The starting design was an 81-residue minibinder that lay with its third and fourth helices against strands and loops of its target, 5-hydroxyisourate hydrolase.

Target sequence: MTELSTDLSLDPSPNLTESPATGKLTTHILDTGRGCPAANVQIELWALAPDGQRILLKTVCTNQDGRTDQPLLAGAELKRGSYELLFDMGPYFQQNFANLAQPLFLDLIPIRFGIVDSTVHYHVPLLASPWSYTTYRGS

Starting binder sequence: SEIEEAERVLREGTSEEIIRLAIAVGEKYKDSPSPDLREVARHFGRATRAQYEAGRIFPARHSAEVLLTFTAGHLRRKANQ

In silico complex, binder last:
């Protein structure tokens, strides 16, 4: 991964004062209980302002590969800042696992993260089961 | 089977056994034709090894368990297809 290799982030792309953003934000949901992608999961992407205000940027659903059809952010959309992904896993878990307690132990799963360098790829997957989840910065 | 070994080691293994198996599984599947297994194997195989070499047994065990759990489920689904 990493777009470090086009191989110089100093590409002389036009902009007013700084290099344009060339990176991407992507995600992927894998169901660790069943060892497969999690399809048809709603994802919301929020920007977090320094004053604590949350601004909804996008709502999408995962495809059959557990991915989104387009990057969540690309090009000029990708900016330095704080973000939150909300994964609406509850309906997915109810549909794919039997005998889950009510309320669900894991339902809506939030992941907050930062983007510093808008010229690189940020891949923020979710690996989840009804009882545990993990994220990491992938490639 | 590989699936049964992973499930047994997850259930009954020591941290060392879980970590060692995960490192081996990560190496085995880092170039898997399955993109999902390849991604998980590369990330968690490397994390397990790095954490273990740094003496961070609890994080290494966690990374190992994620890899083994996903891999066992993935292989079981393919076996049923």
């Amino acid at each position: 991964m990493t777009e470090l290799s086009t191989d110089l982030s100093l590409d002389p792309s036009p902009n007013l004062t700084e290099s344009p953003a060339t990176g991407k934000l992507t995600t992927h949901i894998l169901d660790t209980g069943r060892g497969c992608p999690a399809a048809n999961v709603q994802i919301e992407l929020w920007a977090l302002a320094p004053d604590g205000q949350r601004i909804l940027l996008k709502t999408v659903c995962t495809n059959q590969d557990g991915r989104t059809d387009q990057p969540l952010l690309a090009g000029a959309e990708l900016k330095r800042g704080s973000y939150e992904l909300l994964f609406d896993m509850g309906p997915y878990f109810q549909q794919n696992f039997a005998n889950l307690a009510q309320p669900l132990f894991l339902d809506l799963i939030p992941i907050r993260f930062g983007i510093v360098d808008s010229t690189v790829h940020y891949h923020v997957p979710l690996l989840a089961s009804p009882w545990s989840y993990t994220t990491y910065r992938g490639s | 089977s590989e699936i049964e070994e992973a499930e047994r080691v997850l259930r009954e293994g020591t941290s060392e056994e879980i970590i060692r198996l995960a490192i081996a599984v990560g190496e085995k599947y880092k170039d898997s034709p399955s993109p999902d297994l390849r991604e998980v194997a590369r990330h968690f195989g490397r994390a397990t090894r790095a954490q273990y070499e740094a003496g961070r047994i609890f994080p290494a065990r966690h990374s190992a368990e994620v890899l083994l759990t996903f891999t066992a489920g993935h292989l079981r689904r393919k076996a049923n297809q």

On binder helix 3, Asp36 hydrogen-bonded to target His28 and rested on target Leu30. Binder Glu39 formed hydrogen bonds with the target's His28, His123 and Tyr136 and a salt bridge with its Arg67. Binder His43 lay against target Tyr136, and binder Phe44 against target Leu127, Thr134 and Tyr136.

On binder helix 4, His62 hydrogen-bonded to target Thr134, and Phe70 covered target Leu30, Thr32 and Gly35. Binder His74 made a hydrogen bond to the backbone of target Gly35, while binder Arg77 leaned on target Cys36, close to the like charge of target Arg34.

All structures and outcomes here were computed, and none was confirmed by experiment. Each design was compared with the reference, meaning the best design up to that point.

Tryptophan in place of His43 gave a far poorer predicted binder than the starting design. The histidine had rested against target Tyr136, whereas the mutant could not be placed reliably on the target. The larger indole may not have fitted beside that tyrosine, though there were no dependable new contacts to check this against.

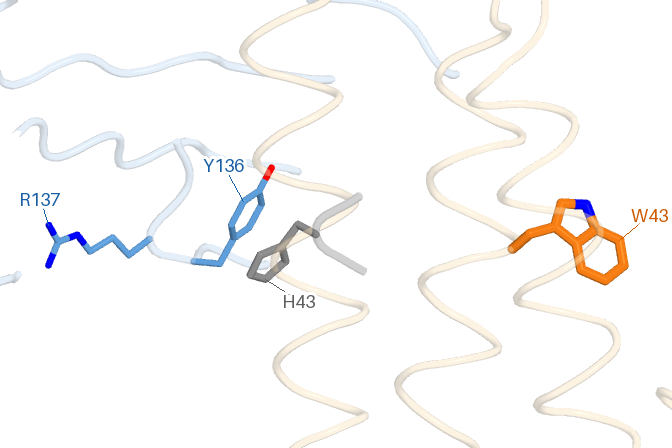
Tryptophan (orange) in place of binder His43 (gray), with the mutant overlaid on the earlier design's pose and target Tyr136 and Arg137 in blue. Dashes in these pictures mark polar contacts in a single prediction; the text follows the consensus of the predictions, so the two can differ.

With leucine in place of Asp36, the design was inferior by the score. Leucine kept the contact with target Leu30 and reached target Pro37, but it could not make the aspartate's hydrogen bond to target His28. The added nonpolar contact apparently did not make up for removing a short, charged side chain from this part of helix 3.

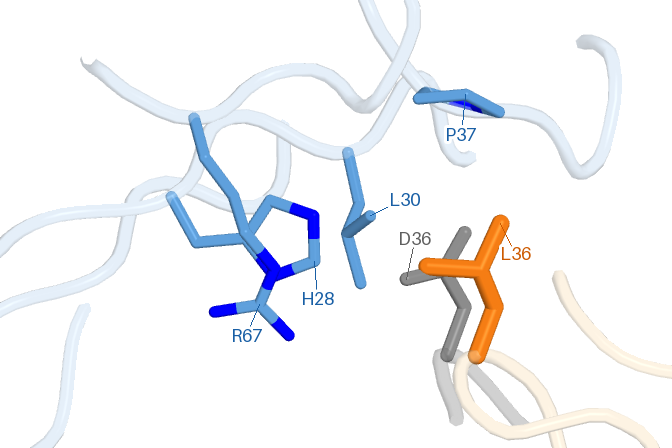
Leucine in place of binder Asp36, with target His28, Leu30, Pro37 and Arg67.

Isoleucine in place of Val40, also on helix 3, left the score about level, and the reference stayed as it was. Valine had only grazed target Leu30 and Leu127, while isoleucine, one carbon larger, settled against both. There seemed to be room for the extra carbon, but filling it brought no clear benefit.

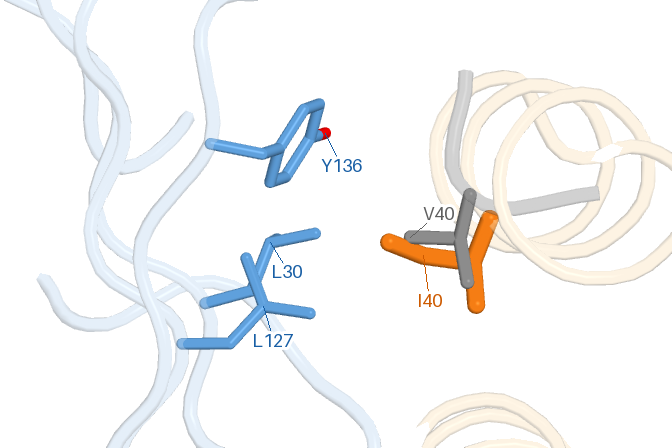
Isoleucine in place of binder Val40, with target Leu30, Leu127 and Tyr136.

On helix 4, alanine in place of Phe70 was predicted to destabilize the complex greatly. The phenyl ring had spanned target Leu30 and the turn carrying target Thr32 and Gly35. With only a methyl group left, the binder had no well-defined position on the target, suggesting that the ring helped to anchor it.

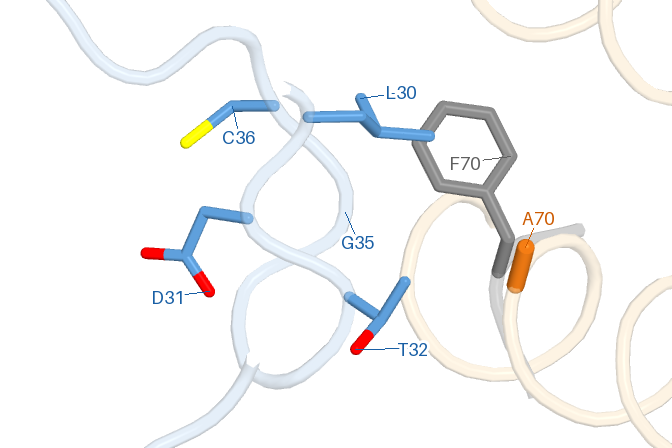
Alanine in place of binder Phe70, with target Leu30, Asp31, Thr32, Gly35 and Cys36.

Threonine in place of Phe70 made a poorer predicted binder than the reference, and its placement on the target was again uncertain. Threonine is short, branched and partly polar, so it probably could not cover the stretch from target Leu30 to Gly35 as the flat ring had done.

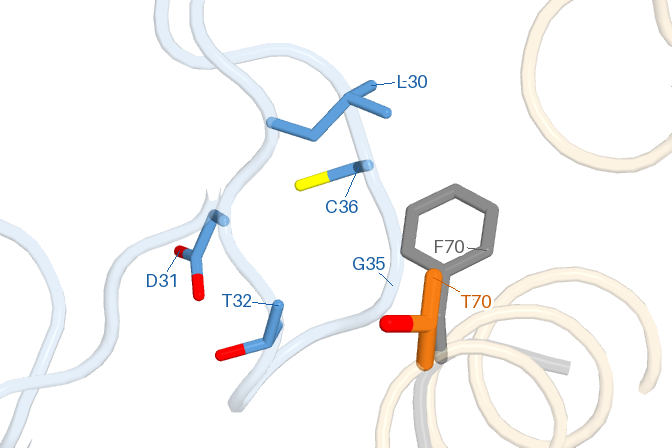
Threonine in place of binder Phe70, beside target Leu30, Thr32 and Gly35.

A design with threonine in place of His62 was about equal to the reference by the score and was not adopted. The histidine on helix 4 had hydrogen-bonded to target Thr134, while its replacement made no consistent contact with the target. That bond therefore seemed to contribute little, as can happen when water serves both partners about as well.

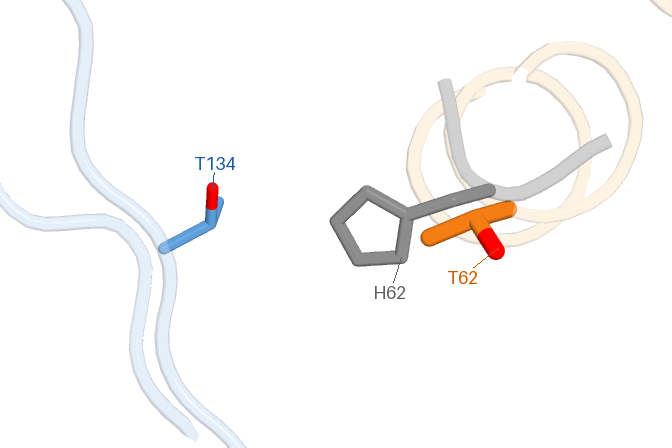
Threonine in place of binder His62, with target Thr134.

Methionine in place of Phe70 was inferior by the score. The ring's contacts with target Leu30, Thr32 and Gly35 gave way to an arrangement too uncertain to interpret. Methionine is hydrophobic and fairly large, but it is also flexible, which hinted that the rigid shape of phenylalanine mattered along with its nonpolar character.

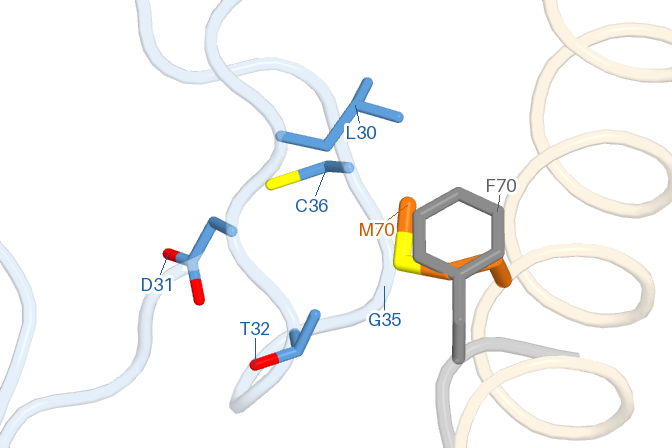
Methionine in place of binder Phe70, near target Leu30, Thr32 and Gly35.

Aspartate in place of Phe70 produced a much poorer predicted binder, for which no trustworthy binding geometry emerged. In the ring's old location, a carboxylate would have had to shed water beside the nonpolar target Leu30 while covering much less surface, a plausible reason for the loss.

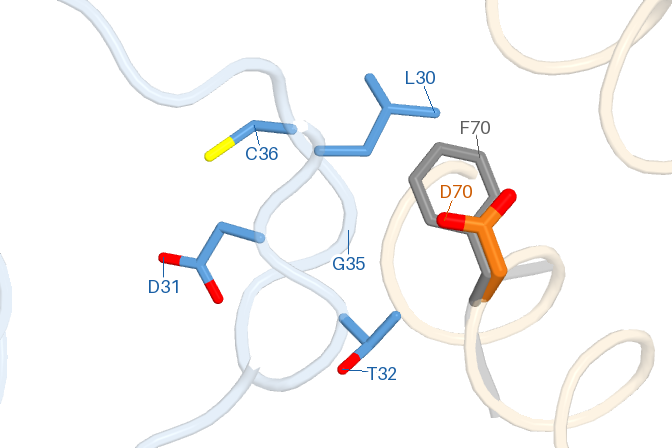
Aspartate in place of binder Phe70, overlaid on the earlier design's pose, with target Leu30, Asp31, Thr32, Gly35 and Cys36.

Tyrosine in place of Ile57 was superior by the score, and this design became the reference. Neither side chain at this helix 4 position made a persistent contact with the target, so the contacts did not explain the gain. An indirect effect on the binder's own structure was possible. Tyr57 was carried forward.

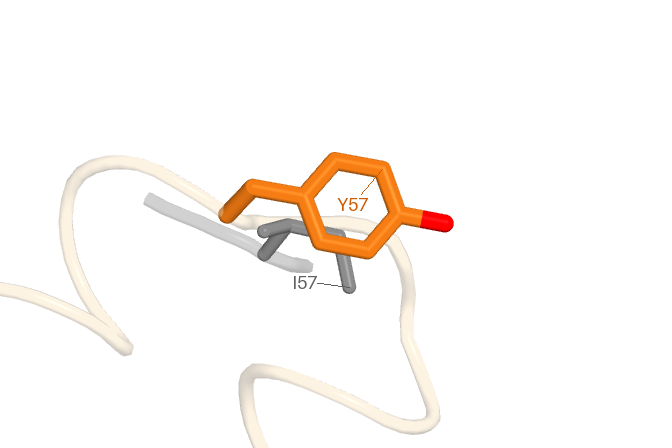
Tyrosine in place of binder Ile57, with no target residue near enough to be drawn.

On that background, tryptophan in place of Phe44 was predicted to destabilize the complex severely. Both rings lay against the same target residues, Leu127, Thr134 and Tyr136, so no lost partner accounted for the result. The site may have been closely matched to a phenyl ring, leaving the bulkier indole to meet the same neighbours with a worse fit.

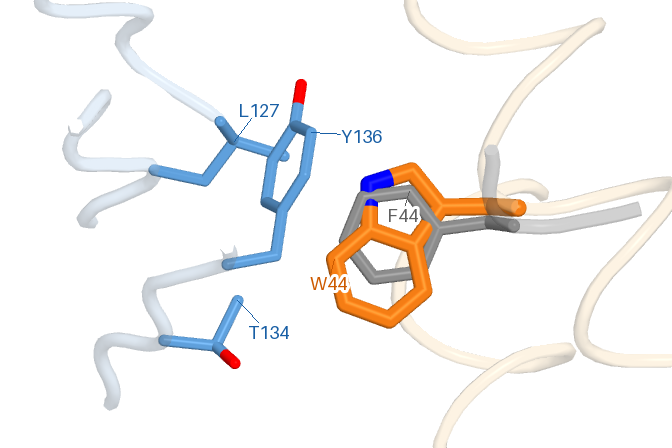
Tryptophan in place of binder Phe44, with target Leu127, Thr134 and Tyr136.

Glutamine in place of Asp36 was far inferior by the score. In the current reference the aspartate rested on target Leu30 without its earlier hydrogen bond to target His28, so loss of that bond could not be the explanation. Glutamine, like leucine before it, touched target Leu30 and Pro37. Both mutations added bulk and removed a negative charge, and either change could have been responsible.

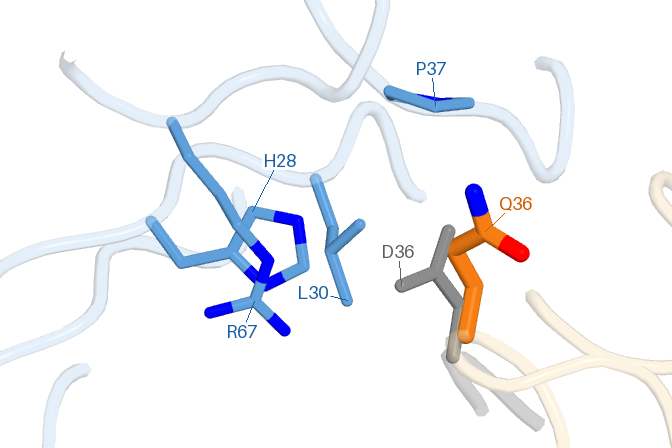
Glutamine in place of binder Asp36, with target His28, Leu30, Pro37 and Arg67.

With leucine in place of Phe70, the design was a far poorer predicted binder. Phenylalanine had still covered target Leu30, Thr32 and Gly35 in the reference, but the mutant found no convincing position on the target. As with methionine, a sizeable hydrophobic side chain appeared to be an inadequate substitute for the aromatic face.

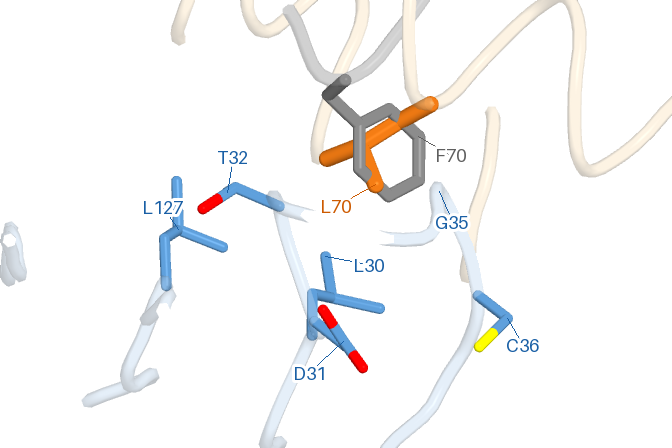
Leucine in place of binder Phe70, with target Leu30, Thr32, Gly35 and Leu127.

Asparagine in place of Phe70 was predicted to destabilize the complex strongly, and the binder's position was left unresolved. Although an amide is planar, it is small and polar, and it presumably offered little to the surface around target Leu30 that the ring had buried.

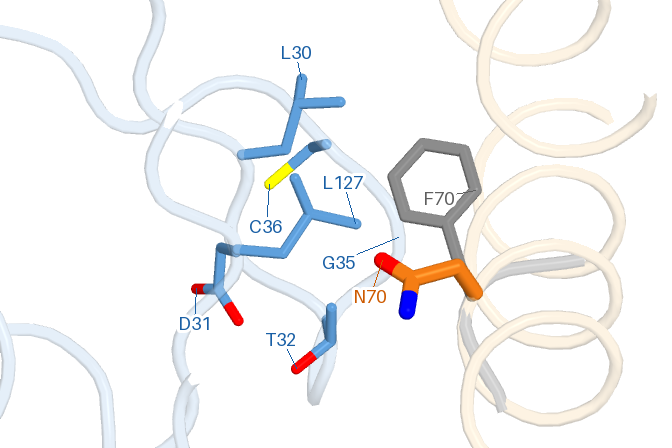
Asparagine in place of binder Phe70, overlaid on the earlier design's pose, with target Leu30, Thr32, Gly35 and Leu127.

Tyrosine in place of Arg77, near the end of helix 4, gave a better predicted binder. Arginine had touched target Cys36 while holding its positive charge near target Arg34. Tyrosine removed that pairing and spread across target Gly35, Cys36 and Pro37. Relief of repulsion and broader packing may both have helped, and this mutation could not separate them. The new reference carried Tyr57 and Tyr77.

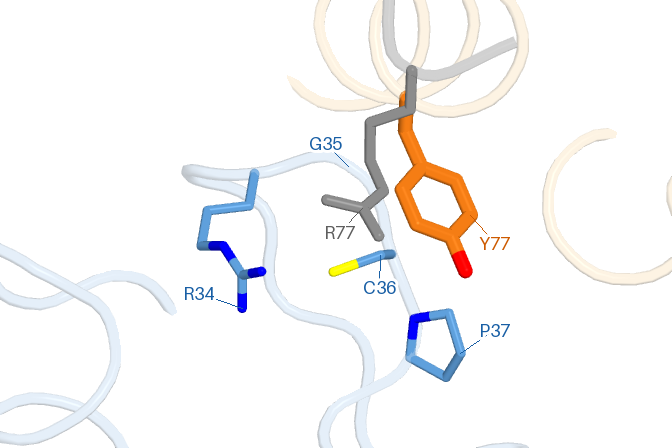
Tyrosine in place of binder Arg77, with target Arg34, Gly35, Cys36 and Pro37.

One helical turn away, leucine in place of Gly73 was far inferior by the score. Glycine had only brushed target Arg34 and Gly35. Leucine pressed against target Gly33, but binder Phe70 lost its contact with target Thr32, and binder His74 no longer packed against target Gly35. The bulky side chain probably wedged the helix away from the target loop, gaining a contact at its neighbours' expense.

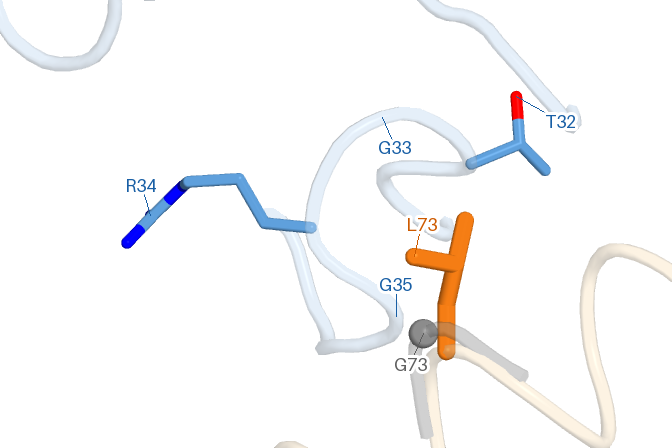
Leucine in place of binder Gly73, with target Thr32, Gly33, Arg34 and Gly35.

Glutamate in place of His43 made a much poorer predicted binder. It kept the contact with target Tyr136, reached target Gly138, and hydrogen-bonded to both the backbone and side chain of target Ser139. Elsewhere, binder Tyr77 lost touch with target Pro37. The new bonds were to the very end of the target chain, which may be too mobile to offer much, and they did not appear to compensate for losing the histidine ring.

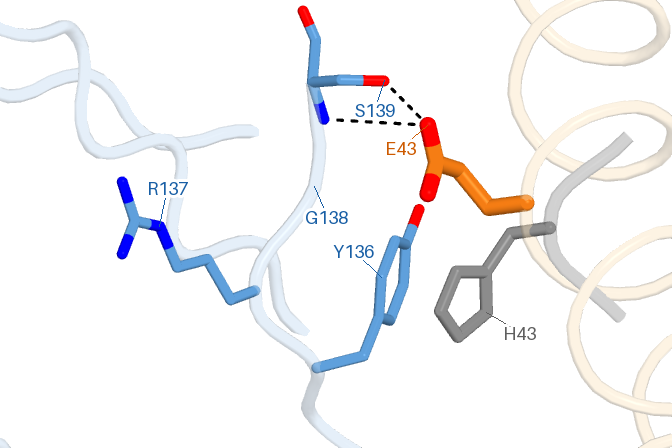
Glutamate in place of binder His43, with target Tyr136, Arg137, Gly138 and Ser139.

Alanine in place of Gly73 was predicted to stabilize the complex, and it joined Tyr57 and Tyr77 in the reference. Where glycine had skimmed target Arg34 and Gly35, alanine also lightly touched target Thr32 and Gly33. Binder Tyr77 gave up its contact with target Pro37, but the contacts that leucine had disrupted survived. A methyl group may have been just small enough for the gap, and alanine also favors a helix more than glycine does.

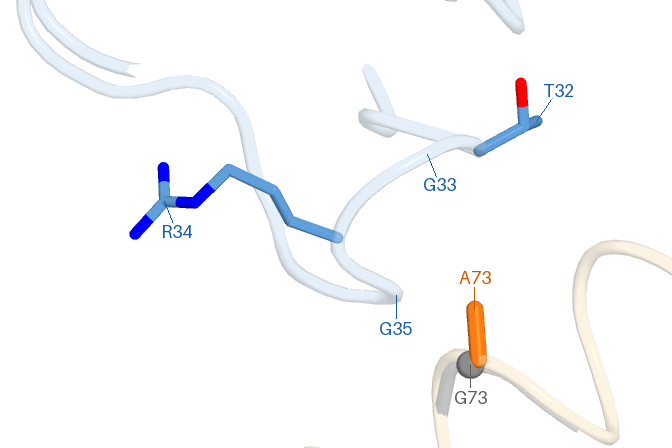
Alanine in place of binder Gly73, with target Thr32, Gly33, Arg34 and Gly35.

With leucine in place of His74, the design was far inferior by the score. Histidine had both rested on target Gly35 and hydrogen-bonded to its backbone, whereas leucine kept only the packing. The bond from binder His62 to target Thr134 also disappeared. Since that bond had seemed dispensable earlier, the lost backbone hydrogen bond was the likelier cause.

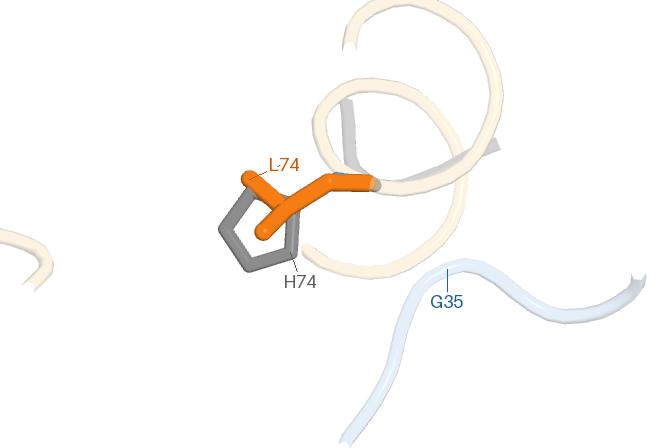
Leucine in place of binder His74, with target Gly35.

The best design overall had tyrosine in place of Ile57, alanine in place of Gly73 and tyrosine in place of Arg77. It was a far better predicted binder than the starting design, and its interface was modelled with confidence.

Final binder sequence: SEIEEAERVLREGTSEEIIRLAIAVGEKYKDSPSPDLREVARHFGRATRAQYEAGRYFPARHSAEVLLTFTAAHLRYKANQ

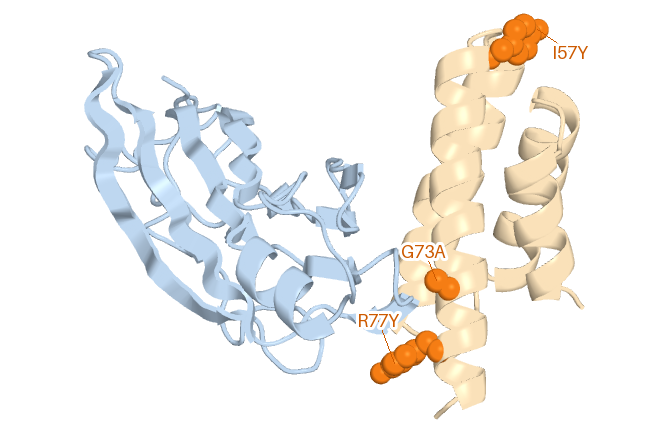
The whole final complex, with the target in pale blue, the binder in pale orange, and the side chains of binder Tyr57, Ala73 and Tyr77 as orange spheres.

Against this target, the predictions favored a binder built around well-fitted rings. On helix 4, that meant Phe70 over target Leu30, Thr32 and Gly35, together with His74 hydrogen-bonded to the backbone of target Gly35. On helix 3, it meant Phe44 against target Leu127, Thr134 and Tyr136, His43 against target Tyr136, and the short, acidic Asp36 beside target Leu30. Binder Glu39 retained polar links to target His28, His123 and Arg67, although no mutation tested their importance.

Facing the target's Thr32 to Pro37 segment, the predictions preferred a small alanine at binder position 73, and a neutral, aromatic tyrosine at position 77 over a positive charge near target Arg34. They also favored tyrosine at binder position 57 for no evident interface reason, and were indifferent to the mutations tried at positions 40 and 62. The binder changes they weighed against were tryptophan at 43 or 44, glutamate at 43, larger neutral residues at 36, leucine at 73 or 74, and every non-aromatic replacement tried at 70. Reaching more of the target was no assurance of a better predicted binder, particularly when it cost an existing ring contact or hydrogen bond.